# Reading an antibody interface with a putative partitioning-associated protein

The target is a putative partitioning-associated protein from Gammaproteobacteria.

Target sequence: MITDIDSIGIVTPVAFKEMLATGNVESASIQVSEKGLIIVLQLGASTRILGRSRGGARCFHSVDGAASVLLQHGIYQFNVDVEGWLPRTLTRNKGRSLLGKASDDL

Starting antibody Fv, numbered sequentially along each chain: VH: QVQLQQSGAELSKPGASVKMSCKASGYTFIDYSMHWIKQRPGQGLEWIGYIFLSIDHILYNQNFKDKATLTADKSSSTAYMELSSLTSEDSAVYYCARGTDSLEYWGQGTTLTVSS VL: DIQLTQSPSSLAVSAGDNVTMSCKSSQSLFNPLQRKNLFAWYQQKPGQSPKLLIYWASTRASGVPDRFTGSGSGTDFTLTISRVQVEDLAIYYCHQSVKGNTFGGGTKLEIK

Backbone model:
């Protein structure tokens, strides 16, 4: 689980498209954070989180939601690391989802 | 409309340094990489490097790491390239070009002449 | 270090002819993440800055006539110009962006 996602470098969708176009994205993955699922981008030794155009990390309620954004950017191969994530089907009897309101930002 | 306006022709002596500029307009400057390309008279294109302010990333062709220094000023939307320890081999036209899916927008070029 | 070798170095044809030129890469230019070849063709007319023609090996840039066709994948790429016109007189450069950037040596096209 990633904590303190605001301390990790965040890239806007426009900057991310440019990094893709110049061949500078080595990998993409969907990972768990304290605020929901996030898209993590690897640039050599550097790590970035896909953000919103208005700033801040983009968070998702579901793997499908995060994957849809990756597909929209033309990324067809990525990892999913969801250790510690409790999807709605596993949290129904406990009340709240661990994802919070990530999909509201969509 | 995207435009890249490069600084004027330069005449320099061997051993000196020169700094040329590329002023960008018509887009959000920091969101795109700015590339620099060298072309000697009658020769092909050589990629020098790029600067990408949004992520504080500068990448150089290994052949230019000790020759070129790339900087940029967000407030003026201007990219700069400084060439040091000039020799006659540095006499060329230098282009700036903006990235997208590839190098779609190019400046008009800056001619550098290094005279003995 | 990725090397691009263009052939032929020059050619001359009559207006209306079809032209084919090639670019060979020392390494595959296919990016498995995006499922694209990070390969482009540029045109440089006399006295002008280079102009993007083709990116992702086969996608025409905006405003480029459909008589310009890019093809190939991996290490072998081809630019075809059908019904060559006088204004196609230029040097054509291939380019990769998989590891840094590299341009090929160019193919000079002359119109008889």
């Amino acid at each position: 689980m990633i904590t303190d996602i605001d301390s990790i470098g965040i890239v806007t969708p426009v900057a991310f498209k440019e990094m893709l176009a110049t061949g500078n994205v080595e990998s993409a993955s969907i990972q768990v954070s304290e605020k929901g699922l996030i898209i993590v981008l690897q640039l050599g030794a550097s790590t970035r989180i896909l953000g919103r155009s208005r700033g801040g990390a983009r968070c998702f309620h579901s793997v499908d939601g995060a994957a849809s954004v990756l597909l929209q950017h033309g990324i067809y191969q990525f990892n999913v690391d969801v250790e510690g994530w409790l999807p709605r089907t596993l949290t129904r009897n406990k009340g709240r989802s661990l994802l919070g309101k990530a999909s509201d930002d969509l | 409309q995207v435009q890249l306006q490069q600084s004027g022709a330069e005449l320099s002596k061997p051993g000196a340094s020169v700094k040329m500029s590329c002023k960008a307009s018509g887009y959000t400057f920091i969101d795109y990489s700015m590339h620099w390309i060298k072309q000697r008279p009658g020769q092909g294109l050589e990629w020098i490097g790029y600067i990408f302010l949004s992520i504080d990333h500068i990448l150089y062709n290994q052949n230019f790491k000790d020759k070129a220094t790339l900087t940029a000023d967000k407030s003026s939307s201007t990219a700069y390239m400084e060439l040091s320890s000039l020799t006659s081999e540095d006499s060329a036209v230098y282009y700036c070009a903006r990235g997208t899916d590839s190098l779609e927008y190019w400046g008009q070029g800056t001619t550098l002449t290094v005279s003995s | 270090d990725i090397q691009l070798t263009q052939s032929p170095s020059s050619l001359a044809v009559s207006a209306g002819d079809n032209v084919t030129m090639s670019c060979k890469s020392s390494q595959s230019l296919f990016n498995p993440l995006q499922r694209k070849n990070l390969f482009a063709w540029y045109q440089q007319k006399p006295g002008q800055s280079p102009k993007l023609l083709i990116y992702w090996a086969s996608t025409r840039a905006s405003g480029v006539p459909d008589r310009f066709t890019g093809s190939g994948s991996g290490t072998d790429f081809t630019l075809t110009i059908s019904r060559v016109q006088v204004e196609d007189l230029a040097i054509y450069y291939c380019h990769q962006s998989v590891k840094g950037n590299t341009f090929g040596g160019g193919t000079k096209l002359e119109i008889k």

Every structure and binding outcome here is a prediction, with no laboratory measurement behind it.

## CDR-H2 and CDR-L1

What does heavy-chain F52→Y / light-chain P32→L do to the starting design, our first reference? Computed binding goes down sharply. Heavy-chain F52 rests against A15, E18 and M19 of a target helix, while light-chain P32 grazes target Q77. The mutant cannot be placed reliably on the target, so the cost could come from the added hydroxyl, the loss of proline's rigidity, or both.

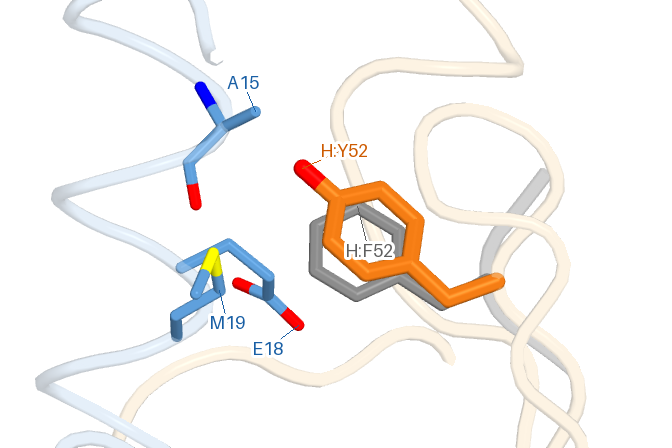
Heavy-chain F52→Y is laid onto the earlier pose beside target A15, E18 and M19, with the old side chain gray, the new one orange and the target blue. These views use one predicted model apiece and draw its polar contacts as dashes; a bond that most other predictions lack is treated as absent in the text.

How does light-chain L38→F, in CDR-L1, fare? Computed binding goes up. Leucine only brushes target G23, whereas phenylalanine packs against L20 and A21, suggesting that the larger ring reaches a nonpolar patch on the helix. Elsewhere, heavy-chain I55 gains packing with target L43 and R48, and heavy-chain T100 trades its backbone hydrogen bond to target E18 for contact with K17. This mutant becomes the reference.

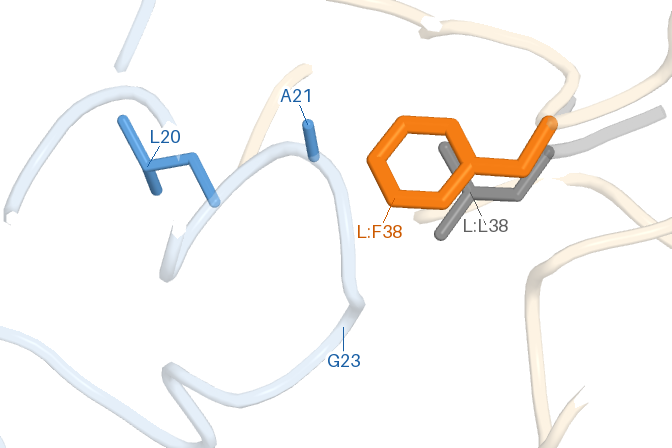
Light-chain L38→F is shown with target L20, A21 and G23.

What if the same loop takes a positive charge through light-chain L33→R? Computed binding goes far down. Leucine lies against target V25 and I75, and with arginine no dependable pose emerges. In this background, a charged side chain seems a poor substitute beside those hydrophobic residues.

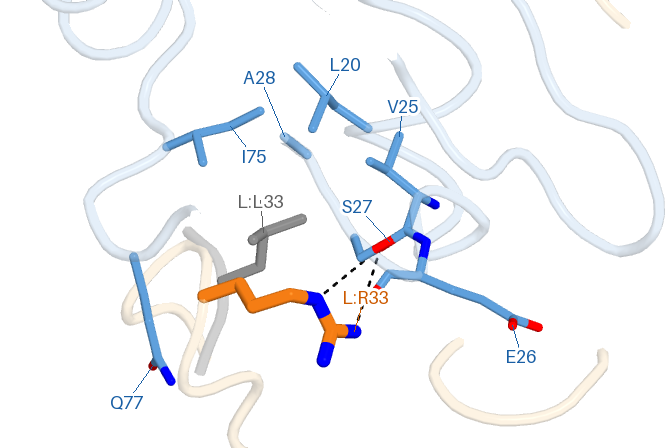
Light-chain L33→R appears among target residues including V25, S27 and I75.

And heavy-chain Y50→Q / light-chain F38→Y? The pair sends computed binding steeply down. Heavy-chain Y50, in CDR-H2, leans on target T22 and hydrogen-bonds to N24, while light-chain F38 covers target L20 and A21. Glutamine lacks the ring's surface and reach, and the new tyrosine adds a polar group near a nonpolar patch. With the mutant's pose uncertain, neither can be singled out.

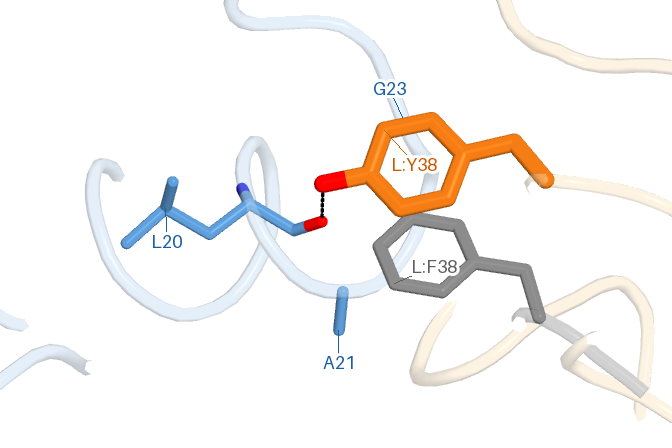
Light-chain F38→Y is drawn beside target L20, A21 and G23.

## CDR-H1 and the light-chain loops

What follows from heavy-chain D31→F / light-chain L33→D? Computed binding goes down heavily, and the model finds no trustworthy pose. In the reference, heavy-chain D31 of CDR-H1 hydrogen-bonds to target T12 and touches V14 and A15. Phenylalanine's side chain cannot form such a bond, and the light-chain aspartate brings a charge to the position facing target V25 and I75. Either could explain the loss.

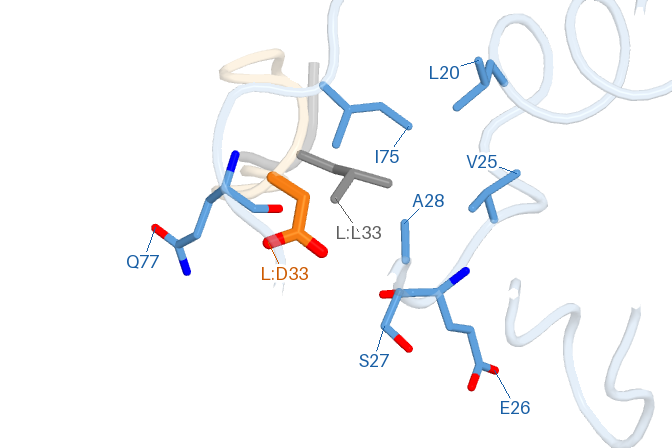
Light-chain L33→D is shown near target V25, E26 and I75.

How does the interface respond to heavy-chain Y32→T? Computed binding goes down. Tyrosine packs against target V14, but threonine leaves it and only skims E18. Heavy-chain Y50 also loses target T22, and heavy-chain I55 loses target N24 and L43. The large ring may therefore help seat the neighbouring loop as well as its own.

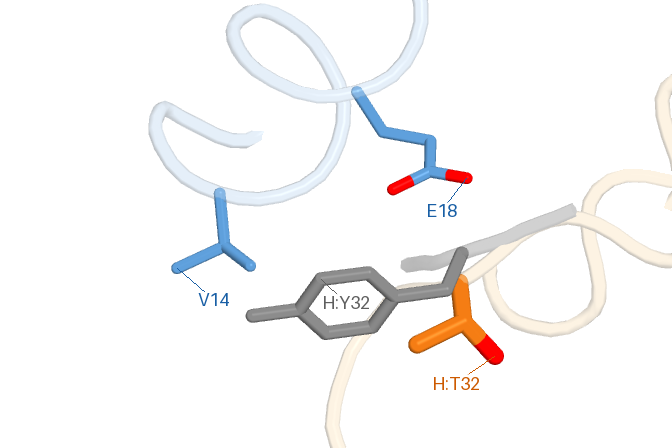
Heavy-chain Y32→T appears with target V14 and E18.

Which way does light-chain L33→I / S97→G move things? It takes computed binding down. Isoleucine keeps target I75 and forms a backbone-to-backbone hydrogen bond with Y76, but gives up V25. In CDR-L3, glycine exchanges serine's faint contact with target A21 for faint ones with T22 and G23. Heavy-chain D31 also loses its bond to target T12. Altered branching or a looser loop could be shifting the fit.

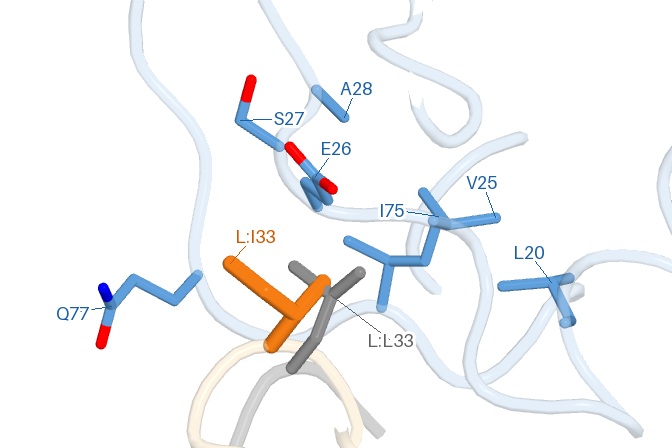
Light-chain L33→I is drawn among target residues including V25, I75 and Q77.

What about heavy-chain D31→Y / Y50→Q? Computed binding goes down by a wide margin, leaving no reliable pose. The original residues hydrogen-bond to target T12 and N24, on either side of the helix, so two polar anchors may be disturbed together. Both mutants containing Y50→Q fare badly, though neither isolates it. The reference still carries only light-chain L38→F.

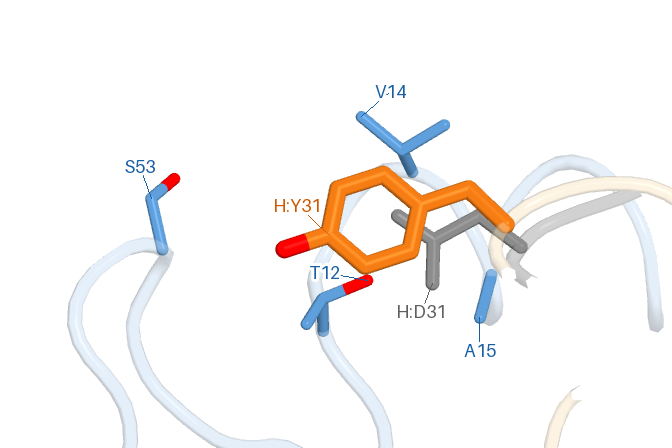
Heavy-chain D31→Y is laid onto the earlier pose near target T12, V14 and A15.

## Around the target helix

What happens with heavy-chain T100→G / light-chain L33→F? Computed binding goes up. In CDR-H3, threonine's packing against target K17 gives way to a hydrogen bond from the glycine backbone to E18, perhaps helped by glycine's flexibility. The light-chain phenylalanine replaces close packing against target V25 and I75 with glancing contacts over a broader patch. Their contributions cannot be separated, and both mutations enter the reference.

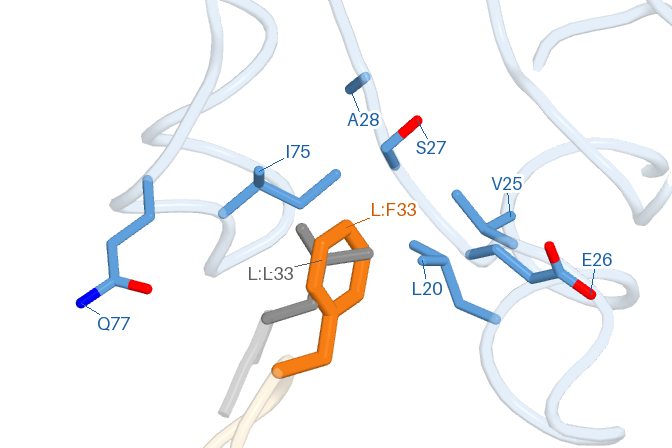
Light-chain L33→F is shown with target V25, E26, S27, I75 and Q77.

Does exchanging isomers matter in heavy-chain I55→L? Computed binding goes down sharply. This CDR-H2 isoleucine contacts target M19, N24 and R48, and its backbone hydrogen-bonds to R48. Leucine keeps M19 and reaches V11 but loses the rest, while CDR-H1 loses contacts with target T12, V14 and A15. Because both side chains are similarly hydrophobic, shape is the likely cause.

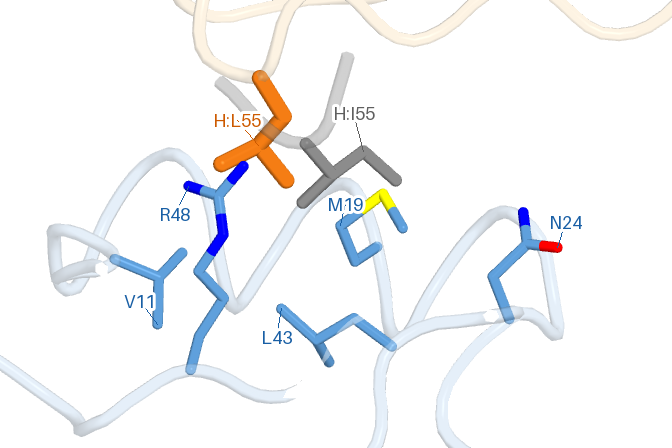
Heavy-chain I55→L appears with target V11, M19, N24, L43 and R48.

Where does heavy-chain Y50→K / F52→L lead? Computed binding goes far down. The two rings together cover target A15, E18, M19 and T22, with the tyrosine also bonding to N24. A flexible lysine and a smaller leucine probably cannot reproduce that surface, although the mutant's pose is too uncertain to show what they do.

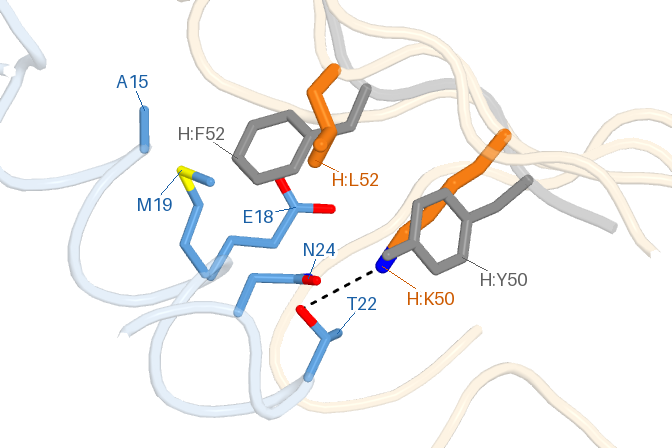
Heavy-chain Y50→K / F52→L is drawn beside target A15, E18, M19, T22 and N24.

How does heavy-chain F52→K / H57→N compare with the reference? Down goes computed binding, and by a lot. Lysine hydrogen-bonds to target N24 but abandons the ring's packing against A15, E18 and M19. Histidine only grazes target N24, and asparagine finds no steady partner. Heavy-chain Y50 loses target T22 and N24, and heavy-chain S33 loses its backbone bond to target E18. A new polar contact apparently does not repay the lost grip on the helix.

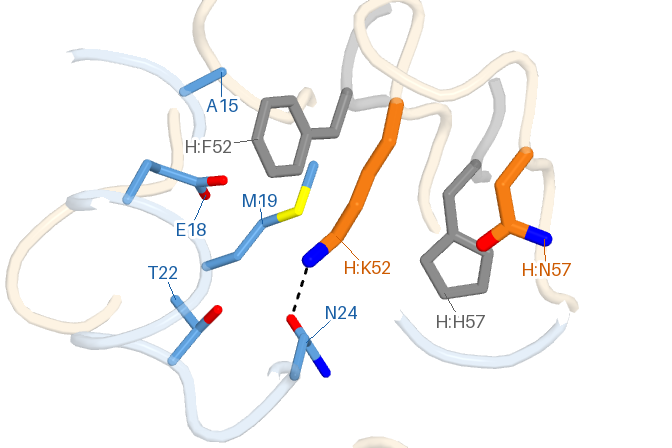
Heavy-chain F52→K / H57→N is shown with target A15, E18, M19, T22 and N24.

What is the effect of heavy-chain G99→E / light-chain R35→H? Computed binding goes steeply down. The CDR-H3 glycine just reaches target E18, and its replacement packs against T22 while putting a negative charge close to E18. Light-chain position 35 contacts target Y76 with either residue. Repulsion is thus a plausible explanation, though the pair does not prove it. The salt bridge from heavy-chain D56 to target R48 also disappears.

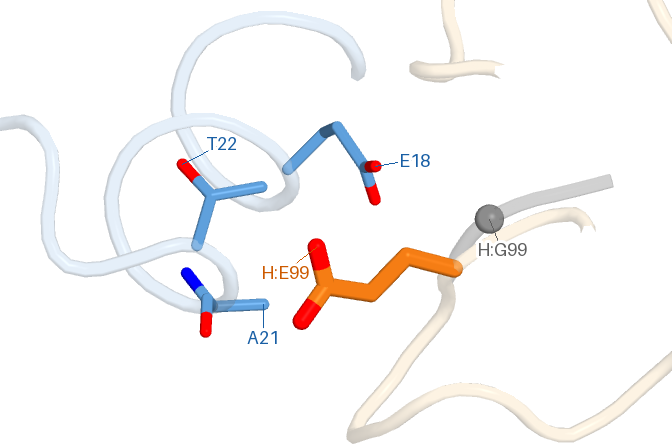
Heavy-chain G99→E appears beside target E18, A21 and T22.

And if the mutations are heavy-chain Y32→I / light-chain S97→F? Computed binding goes down, for reasons the contacts leave unclear. Isoleucine meets target V14 and E18 as tyrosine does, and phenylalanine, like serine, only brushes target A21. The visible loss lies elsewhere, in the hydrogen bond from light-chain Q34 to the backbone of target H73.

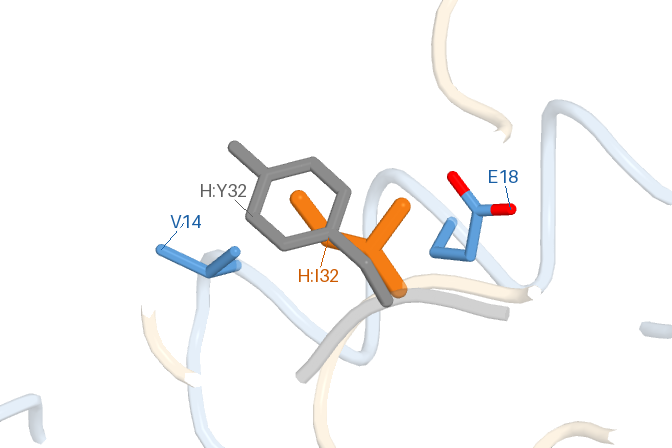
Heavy-chain Y32→I is drawn with target V14 and E18.

## The target surfaces at V25 and R48

With the reference still holding light-chain F33 and F38 and heavy-chain G100, what does light-chain F33→R do? It drives computed binding far down. The ring's light contacts with target V25, E26, S27, G74, I75 and Q77 shrink to just V25 and G74. The heavy chain also loses some packing against target A15, E18 and T22. Arginine here seems to bring a charge without finding a polar partner.

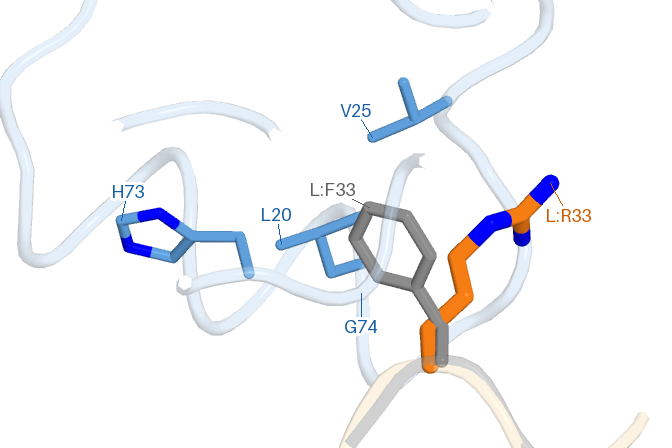
Light-chain F33→R is shown near target L20, V25, H73 and G74, with the old binder laid onto the new pose.

What comes of heavy-chain S54→A / light-chain F33→R? Computed binding goes up, and both mutations are kept. The CDR-H2 serine only skims target V11, A15 and R48, whereas the alanine's backbone hydrogen-bonds to R48, although heavy-chain I55 stops packing against that residue. Arginine now bonds to the backbone of target V25 and lies against G74 and I75. Since F33→R alone fares so poorly, S54→A makes the difference in this background, possibly by adjusting how the whole Fv sits. Its effect without the arginine is untested.

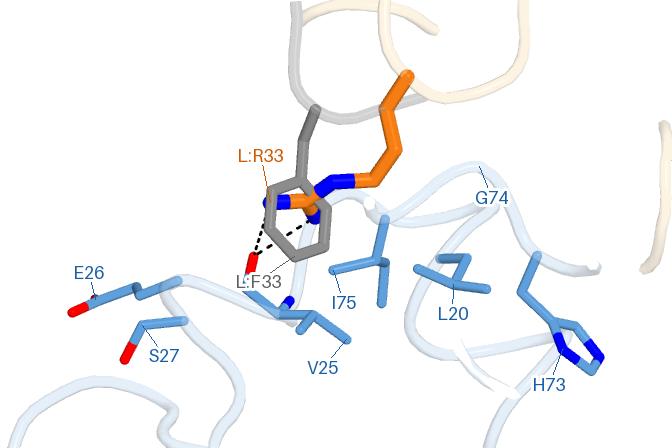
Light-chain F33→R appears among target residues including V25, G74 and I75.

## The whole interface

The best design carries heavy-chain S54→A / T100→G and light-chain L33→R / L38→F. Its computed binding is far above that of the start, and its interface is predicted with confidence.

Final sequence: VH: QVQLQQSGAELSKPGASVKMSCKASGYTFIDYSMHWIKQRPGQGLEWIGYIFLAIDHILYNQNFKDKATLTADKSSSTAYMELSSLTSEDSAVYYCARGGDSLEYWGQGTTLTVSS VL: DIQLTQSPSSLAVSAGDNVTMSCKSSQSLFNPRQRKNFFAWYQQKPGQSPKLLIYWASTRASGVPDRFTGSGSGTDFTLTISRVQVEDLAIYYCHQSVKGNTFGGGTKLEIK

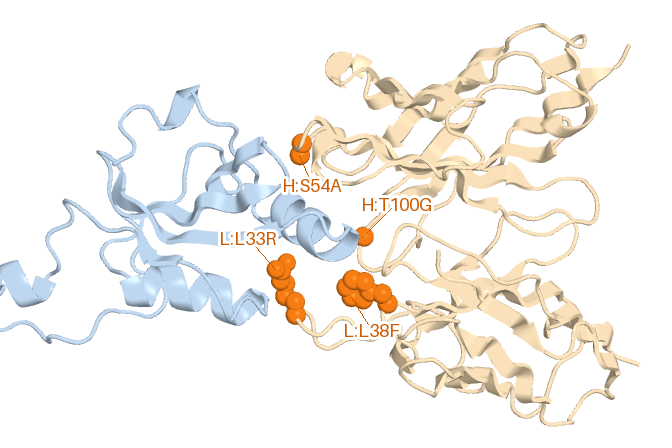
The final complex has the target in pale blue, the binder in pale orange and the side chains that differ from the start as orange spheres.

The predictions favor aromatic side chains along the target helix from V14 to T22: heavy-chain Y32, Y50 and F52, and light-chain F38. Target E18 takes hydrogen bonds from heavy-chain S33 and the backbone of heavy-chain G100, while heavy-chain D31 and Y50 bond to the flanking target residues T12 and N24. At target R48, the favored arrangement has backbone bonds from a small heavy-chain A54 and a β-branched I55, plus a salt bridge from heavy-chain D56.

Light-chain position 33, facing target V25 and I75, depends on context: leucine or phenylalanine serves in the earlier references, and arginine is favored only alongside heavy-chain A54. The predictions argue against leucine at heavy-chain 55 and threonine at heavy-chain 32. Less directly, because the evidence comes from paired mutations, they also discourage replacing heavy-chain D31, Y50 or F52, or placing an acidic side chain beside target E18.